Editing a nanobody against uracil phosphoribosyltransferase

The surface this nanobody covers on uracil phosphoribosyltransferase is part helix and part strand. The helices present leucines, a phenylalanine and acidic side chains, while the strands offer tyrosines, a valine and a lysine.

Target sequence: MDITVVEHPLARHYLTILRDKDTAPESFRETTRRLCYLLLTEATARTPLAEGTVTTPLADTPGYRLAHQMVAVPVLRAGLGLLDAVLDLLPDVKVGYAGVARDEETALPQEYYYKIPDLSDSQVLILEPMLATGGSLSWAIEKVKGSGATDITAICVVAAPEGVKRINNDHPDVRIVAAGLDEGLNDHFYIVPGLGDMGDRLFGTY

Starting nanobody: DVQLVESGGGLVQPGGSLRLSCAASESTFNALMEAWYRQGPGEQRELVAVIILGRLIDYADSVKGRFTISRDNAKNMVYLLMSNLRPEDTAVYYCNRDDLGPWGQGTQVTVSS

Structure prediction before any mutation:
């Protein structure tokens, strides 16, 4: 399996708070935001830089800026929980939107919202907090590739081996960064030990 | 459960204005994504306007500069102010929050002389 798991002690600490069933929605949202800074640090560790010159109040000196437009694509709804940290860390990021729901009768993905710019010269961060079966993430990857994306990283809080294997098989060019690689999926396709439903935990909609 | 109710539609002349409202059944409900969609006769539903995290606002190109989405946090209301309306804006308008639930009945907007 090809996945980067962030092993930073603070990431482990924050993930434990998210897993705790008694963590209230406000604390859950704030802890998700803090964990996402660490995920973003890992996801951007090799991001290309453009060289230039910057003028301080005292002198000109060499400077470096991001070489490419950064684009974040939250997979709705839970991906919105990671977007706040992305906006804070990368204030010039553009945001694309990808919404998919499961059709209750067919169990097939159904697109309900999609707005993604041309991505042919961009570094794309797909925000998928819960990589379970890989269906939603695979769908989102196809959409961004259809808009020209070639540099794609998925940012997850927790992932199941089932979903990771699916993405590695279907999209070997996509990097996966997560805070945890869990045991697997249960009979209802929830990640175990997991942290529950990310959307419900973020909003308190149990 | 939160229920969403659209209102404010009607018949209006070209160049006119309308304000659509989206009311939640619970005044304390907070959404990360609030959106307006529309569906014209024989057309697919399309996104018109969206507020993400109370921070990011985006519009369909066809309505940019003419429509304004806004939120009143105290009333837990979302609005769509439509100005300089055109016949092609004729549609049923729907609101959605956090991709919740099946679509409601919406509110009809008809732009006709």
């Amino acid at each position: 399996m090809d996945i980067t798991v962030v092993e930073h002690p603070l990431a482990r600490h924050y993930l434990t708070i998210l897993r705790d069933k008694d963590t209230a929605p406000e604390s859950f949202r704030e802890t998700t935001r803090r964990l996402c800074y660490l995920l973003l640090t890992e996801a951007t560790a090799r991001t290309p830089l453009a060289e230039g010159t910057v003028t301080t109040p005292l002198a000109d000196t060499p400077g470096y800026r991001l070489a490419h437009q950064m684009v974040a694509v939250p997979v709705l709804r839970a991906g919105l929980g990671l977007l706040d940290a992305v906006l804070d860390l990368l204030p010039d990021v553009k945001v694309g939107y990808a919404g998919v729901a499961r059709d209750e009768e067919t169990a097939l993905p159904q697109e309900y919202y999609y707005k993604i710019p041309d991505l042919s010269d961009s570094q794309v961060l797909i925000l998928e907090p819960m990589l379970a079966t890989g269906g939603s993430l695979s769908w989102a990857i196809e959409k961004v590739k259809g808009s020209g994306a070639t540099d794609i990283t998925a940012i997850c809080v927790v992932a199941a081996p089932e979903g990771v294997k699916r993405i590695n098989n279907d999209h070997p060019d996509v990097r996966i960064v997560a805070a945890g690689l869990d045991e697997g999926l249960n009979d209802h396709f929830y990640i175990v030990p997991g942290l529950g439903d990310m959307g419900d935990r973020l909003f308190g909609t149990y | 459960d939160v229920q969403l109710v659209e209102s404010g539609g009607g018949l209006v002349q070209p160049g006119g204005s309308l304000r659509l409202s989206c009311a939640a059944s619970e005044s304390t409900f907070n959404a990360l994504m609030e959106a307006w969609y529309r569906q014209g006769p024989g057309e697919q539903r399309e996104l018109v306007a969206v507020i993400i995290l109370g921070r990011l606002i985006d519009y369909a190109d066809s309505v940019k500069g003419r429509f304004t989405i806004s939120r009143d946090n105290a009333k837990n209301m979302v609005y769509l102010l439509m100005s300089n309306l055109r016949p092609e804006d004729t549609a049923v308008y729907y609101c959605n929050r956090d991709d919740l639930g099946p679509w409601g009945q919406g509110t009809q907007v008809t732009v006709s002389s």

Every structure here, and every verdict on binding, comes from computation rather than measurement. Residues are numbered sequentially along each chain, not by an antibody scheme. Each variant is a single edit to the binder, compared with the best so far, which we call the working design.

Problem: Is L56R, in CDR2, a predicted upgrade over the starting design?

Solution: Yes, it is an upgrade, and we carry it forward. The leucine rests against target L87 and V95, whereas the arginine hydrogen bonds to the backbone of target V93. Binder D58 loses its salt bridge to target K115, so the new bond and some nearby repacking appear to outweigh that cost.

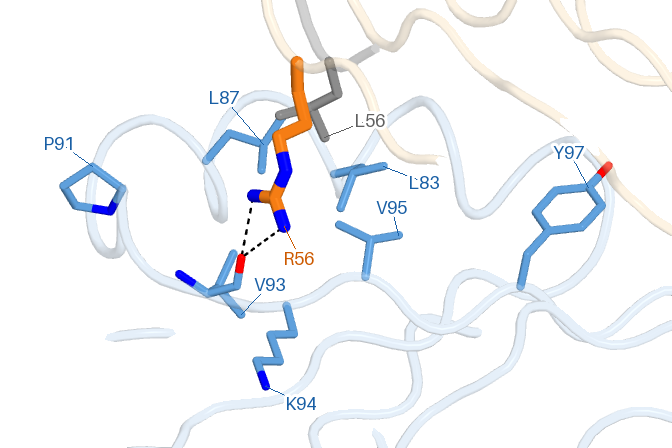
L56R near target L87, V93 and V95, with the old side chain gray, the new one orange and target residues blue. Throughout, dashed lines are the polar contacts of just the one model drawn; the text counts only contacts that most of the models share.

Problem: Should D98N, in CDR3, get priority when choosing binders to make?

Solution: There is no particular reason, as predicted binding is about the same, and D98 stays. Both side chains lie against target F203, which suggests that this contact does not need the charge.

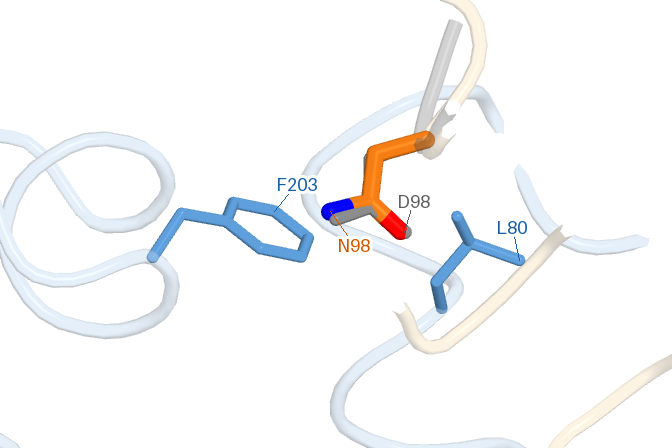
D98N with target L80 and F203.

Problem: Is P102A, in CDR3, expected to strengthen binding?

Solution: No, it is probably neutral, so we keep the proline. Neither residue makes lasting contact with the target. Binder L32 comes away from target L80, and binder L100 from target R77, at no evident cost.

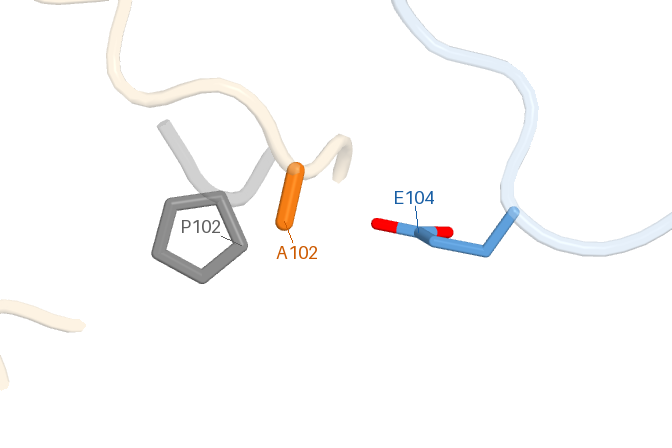
P102A with target E104.

Problem: With G101K, in CDR3, is predicted binding increased, decreased or unchanged?

Solution: Increased, and K101 joins the working design. Neither glycine nor lysine holds a steady contact with the target at this stage, so the contacts leave the gain unexplained.

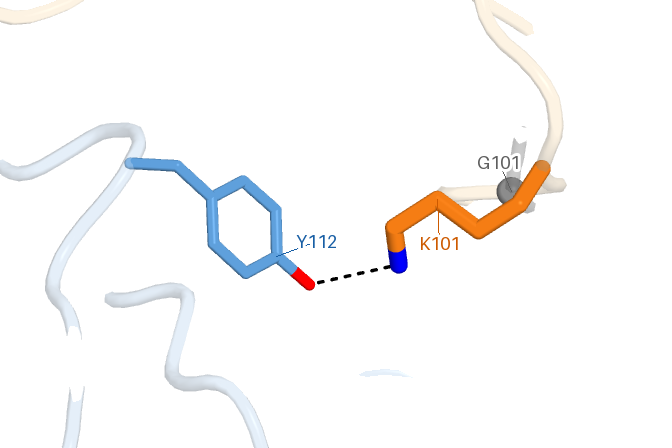
G101K with target Y112.

Problem: Does D99F, in CDR3, reduce modelled binding?

Solution: Yes, sharply, and it is dropped. The aspartate sits against target L76 and hydrogen bonds to target Y112. Phenylalanine touches both but cannot make that bond, a likely reason for the fall. Binder M33 also leaves target L76, and binder K64 ends up near the similarly positive target K115.

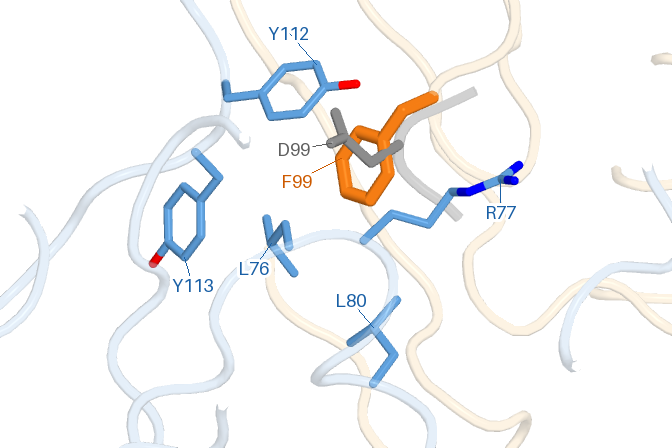
D99F among target L76, R77, Y112 and Y113.

Problem: Is R56I a predicted upgrade over the working design?

Solution: No, it is a downgrade, and arginine stays. Both residues now touch target L87, but isoleucine has no side-chain donor for the backbone of target V93. Binder D58 also loses a hydrogen bond to target Y97. Hydrophobic contact seems a poor substitute for these polar links.

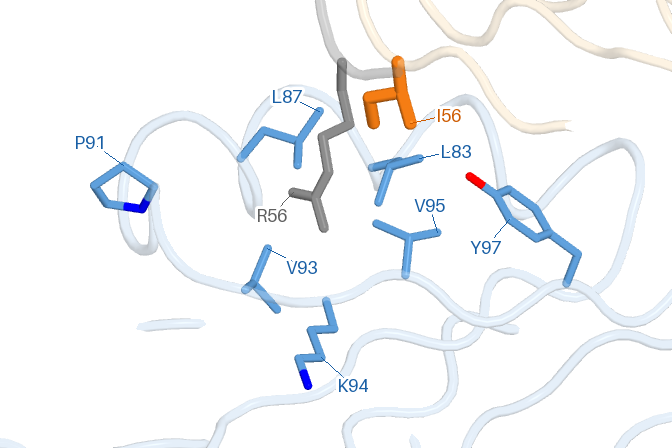
R56I near target L87, V93, V95 and Y97.

Problem: Should we prioritize I52L, in CDR2?

Solution: Yes, predicted binding rises, and the edit is kept. Leucine retains the isoleucine's contacts with target L83 and Y97 and adds target V95, although binder R55 loses its salt bridge to target D88. The two side chains are isomers, so the benefit probably lies in shape: leucine branches farther from the backbone and may settle better into this hydrophobic patch.

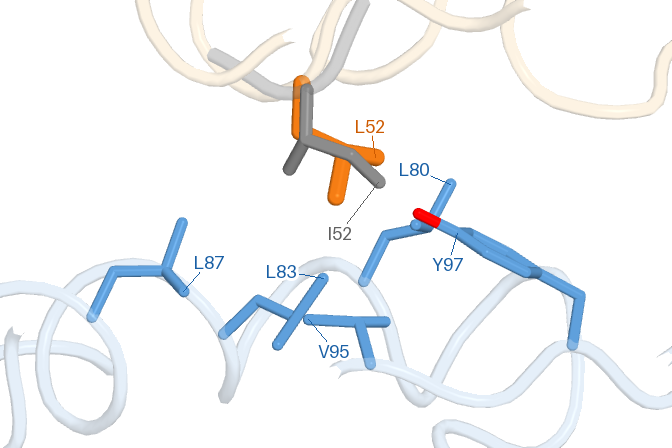
I52L among target L83, L87, V95 and Y97.

Problem: With L52 in place, is R56I expected to strengthen binding?

Solution: No, it probably weakens it a great deal, and we keep R56. The bond to the backbone of target V93 disappears again. Binder M33 and L47 also lose touch with target Y97, and binder L52 with target L83. A restored salt bridge from binder D58 to target K115 evidently does not compensate.

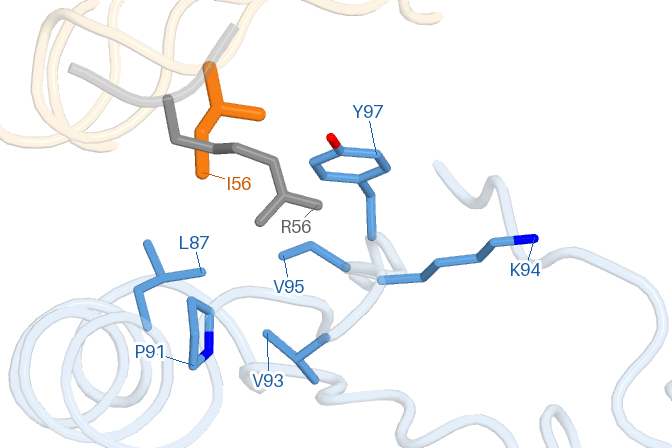
R56I with target L87, V93 and V95.

Problem: Does D99G leave predicted binding increased, decreased or unchanged?

Solution: Decreased, by a wide margin, so D99 remains. Glycine gives up the contact with target L76 and only grazes target Y112. With both a large ring and no side chain faring badly, the shared loss of the hydrogen bond to Y112 is the simplest explanation.

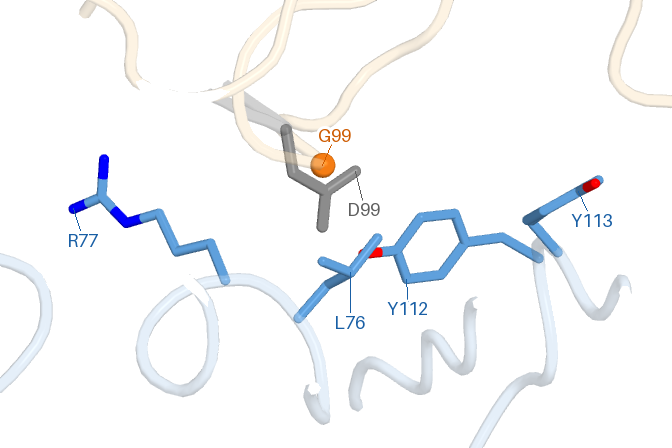
D99G with target L76, Y112 and Y113.

Problem: Does R56M reduce modelled binding?

Solution: Yes, it reduces it greatly, and it is set aside. Methionine is long and flexible, and it reaches target V95 as well as L87, but it lacks arginine's bond to the backbone of target V93. Reach alone seems insufficient without a polar tip.

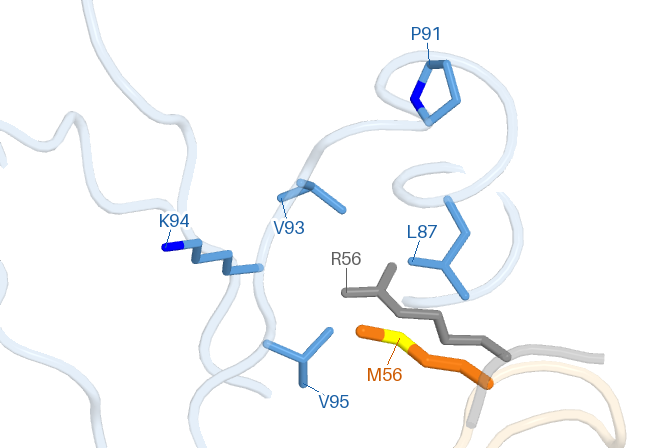
R56M with target L87, V93 and V95.

Problem: Is F29S, in CDR1, a predicted upgrade?

Solution: No, it is a sideways move, and the phenylalanine stays. Its ring lies against target P25, R29 and F203, while serine has no stable contact. That the loss hardly registers suggests these contacts contribute little.

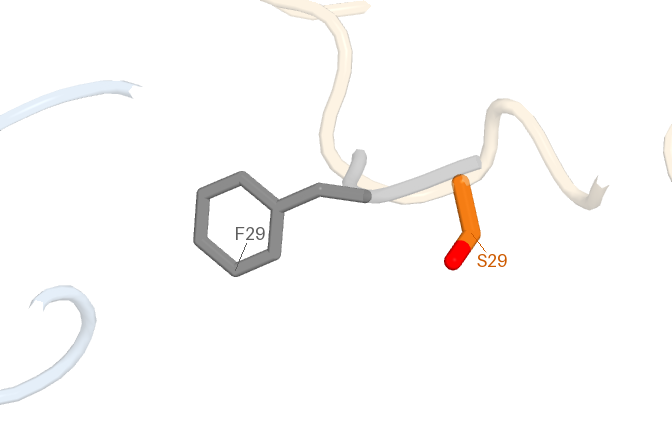
F29S, with the old binder laid onto the new pose and no target residue close enough to be drawn.

Problem: Does L52W deserve priority among the binders to make?

Solution: No, predicted binding falls, so leucine stays. Tryptophan keeps the contacts with target L83, V95 and Y97 and adds L80, while binder R55 gains contacts with target D84, L87 and D88. The extra contacts do not account for a decline, though the bulky ring may fit the site less comfortably.

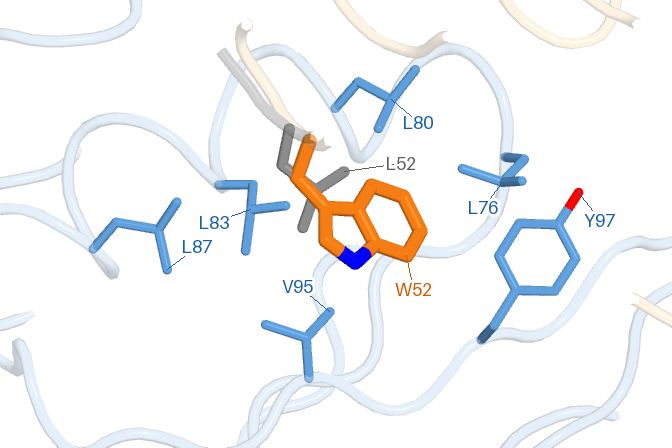
L52W among target L80, L83, V95 and Y97.

Problem: Is L53F, in CDR2, expected to strengthen binding?

Solution: Yes, that is likely, and F53 enters the working design. Leucine touches target D84 and L87, and the phenylalanine extends to L83 as well. Binder R55 gains a hydrogen bond to the backbone of target D84, while binder L52 loses target V95. A broad, flat ring plausibly covers this leucine-rich helix better.

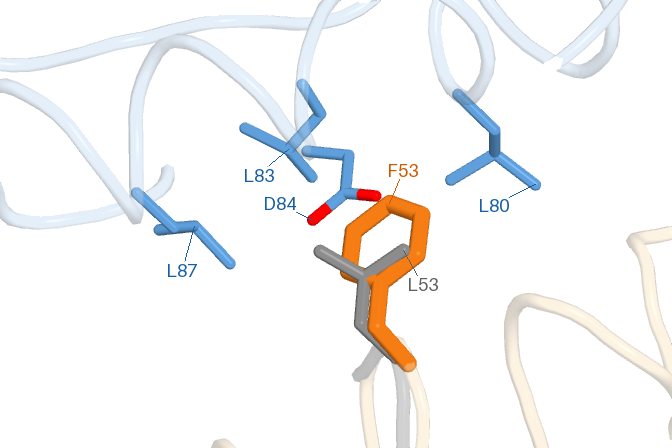
L53F with target L83, D84 and L87.

Problem: How does L100R, in CDR3, classify for predicted binding: increased, decreased or unchanged?

Solution: Essentially unchanged, and we stay with leucine. L100 leans on target R77, and the edit puts a second positive charge there. Repulsion might be anticipated, but flexible side chains could let the charges avoid each other.

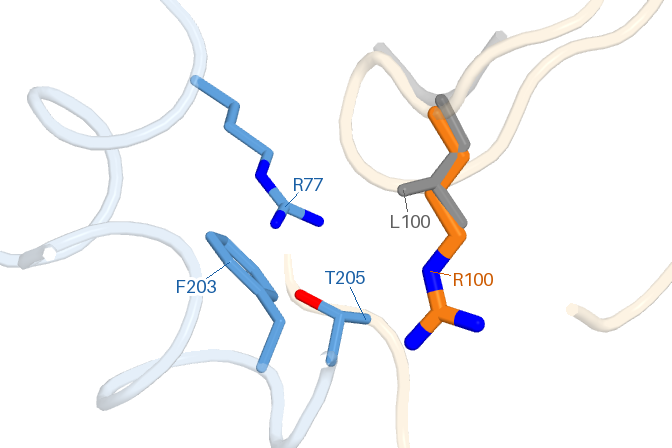
L100R with target R77, F203 and T205.

Problem: With F53 present, does R56I reduce modelled binding?

Solution: Yes, it reduces it, and R56 is retained. Isoleucine still meets target L87, but the bond to the backbone of target V93 goes, as does the one from binder R55 to the backbone of target D84. Losing the V93 bond is common to every replacement of this arginine, making it the likeliest cause.

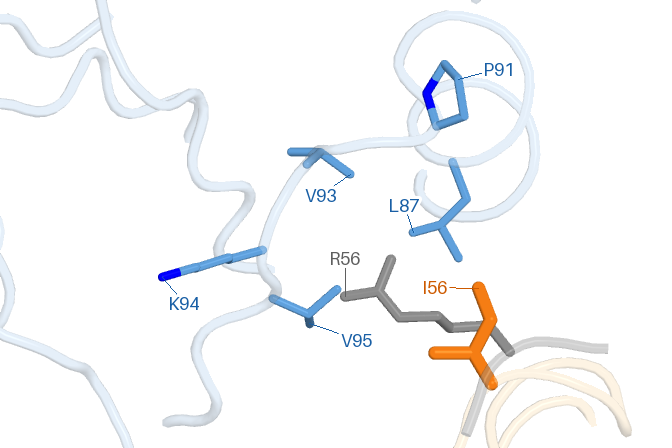
R56I beside target L87 and V93.

Problem: Is L52I a predicted upgrade over the working design?

Solution: No, it is a large downgrade, so L52 stays. Leucine now lies on target L83 and L87, while isoleucine keeps L83 and trades L87 for Y97. Binder R55 also loses its bond to the backbone of target D84. Leucine comes out ahead with either neighbor at position 53, which supports a preference for its shape.

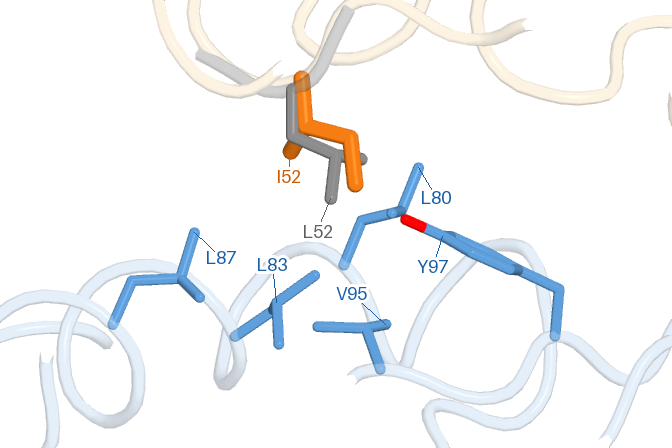
L52I among target L83, L87 and Y97.

The best design overall carries I52L, L53F, L56R and G101K. It is predicted to bind far better than the start, with a confidently modelled interface. In this model binder K101 lies against target Y112 and hydrogen bonds to it, which may explain its benefit, although that contact was not seen when the edit was made.

Final nanobody: DVQLVESGGGLVQPGGSLRLSCAASESTFNALMEAWYRQGPGEQRELVAVILFGRRIDYADSVKGRFTISRDNAKNMVYLLMSNLRPEDTAVYYCNRDDLKPWGQGTQVTVSS

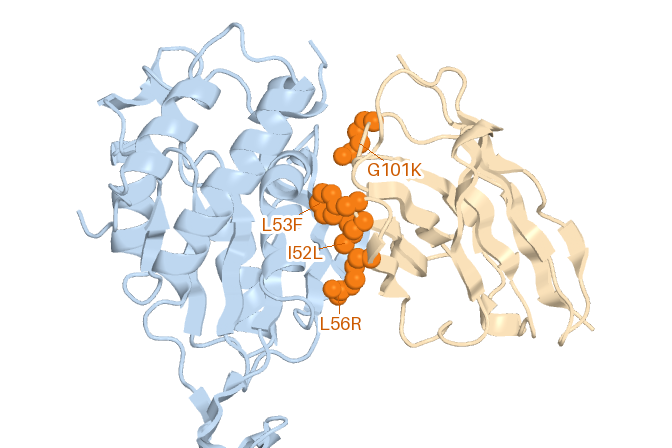
The whole final complex, with the target pale blue, the binder pale orange and side chains that differ from the start as orange spheres.

The predictions favor a binder that covers target L83 and L87 with well-fitted hydrophobic side chains: leucine at position 52 and phenylalanine at 53. They also favor specific polar links, with arginine at 56 reaching the backbone of target V93 and aspartate at 99 bonding to target Y112 and, in the final model, Y113. Lysine is preferred to glycine at 101. Binder M33, L47, V50 and D58 gather around target Y97, and binder R55 pairs with target D84, but none of these was edited.

Binder positions 29, 98, 100 and 102 each tolerate the one substitution tried. What the predictions advise against is isoleucine or tryptophan at 52, a hydrophobic replacement for the arginine at 56, and phenylalanine or glycine at 99, even where the swap adds contacts.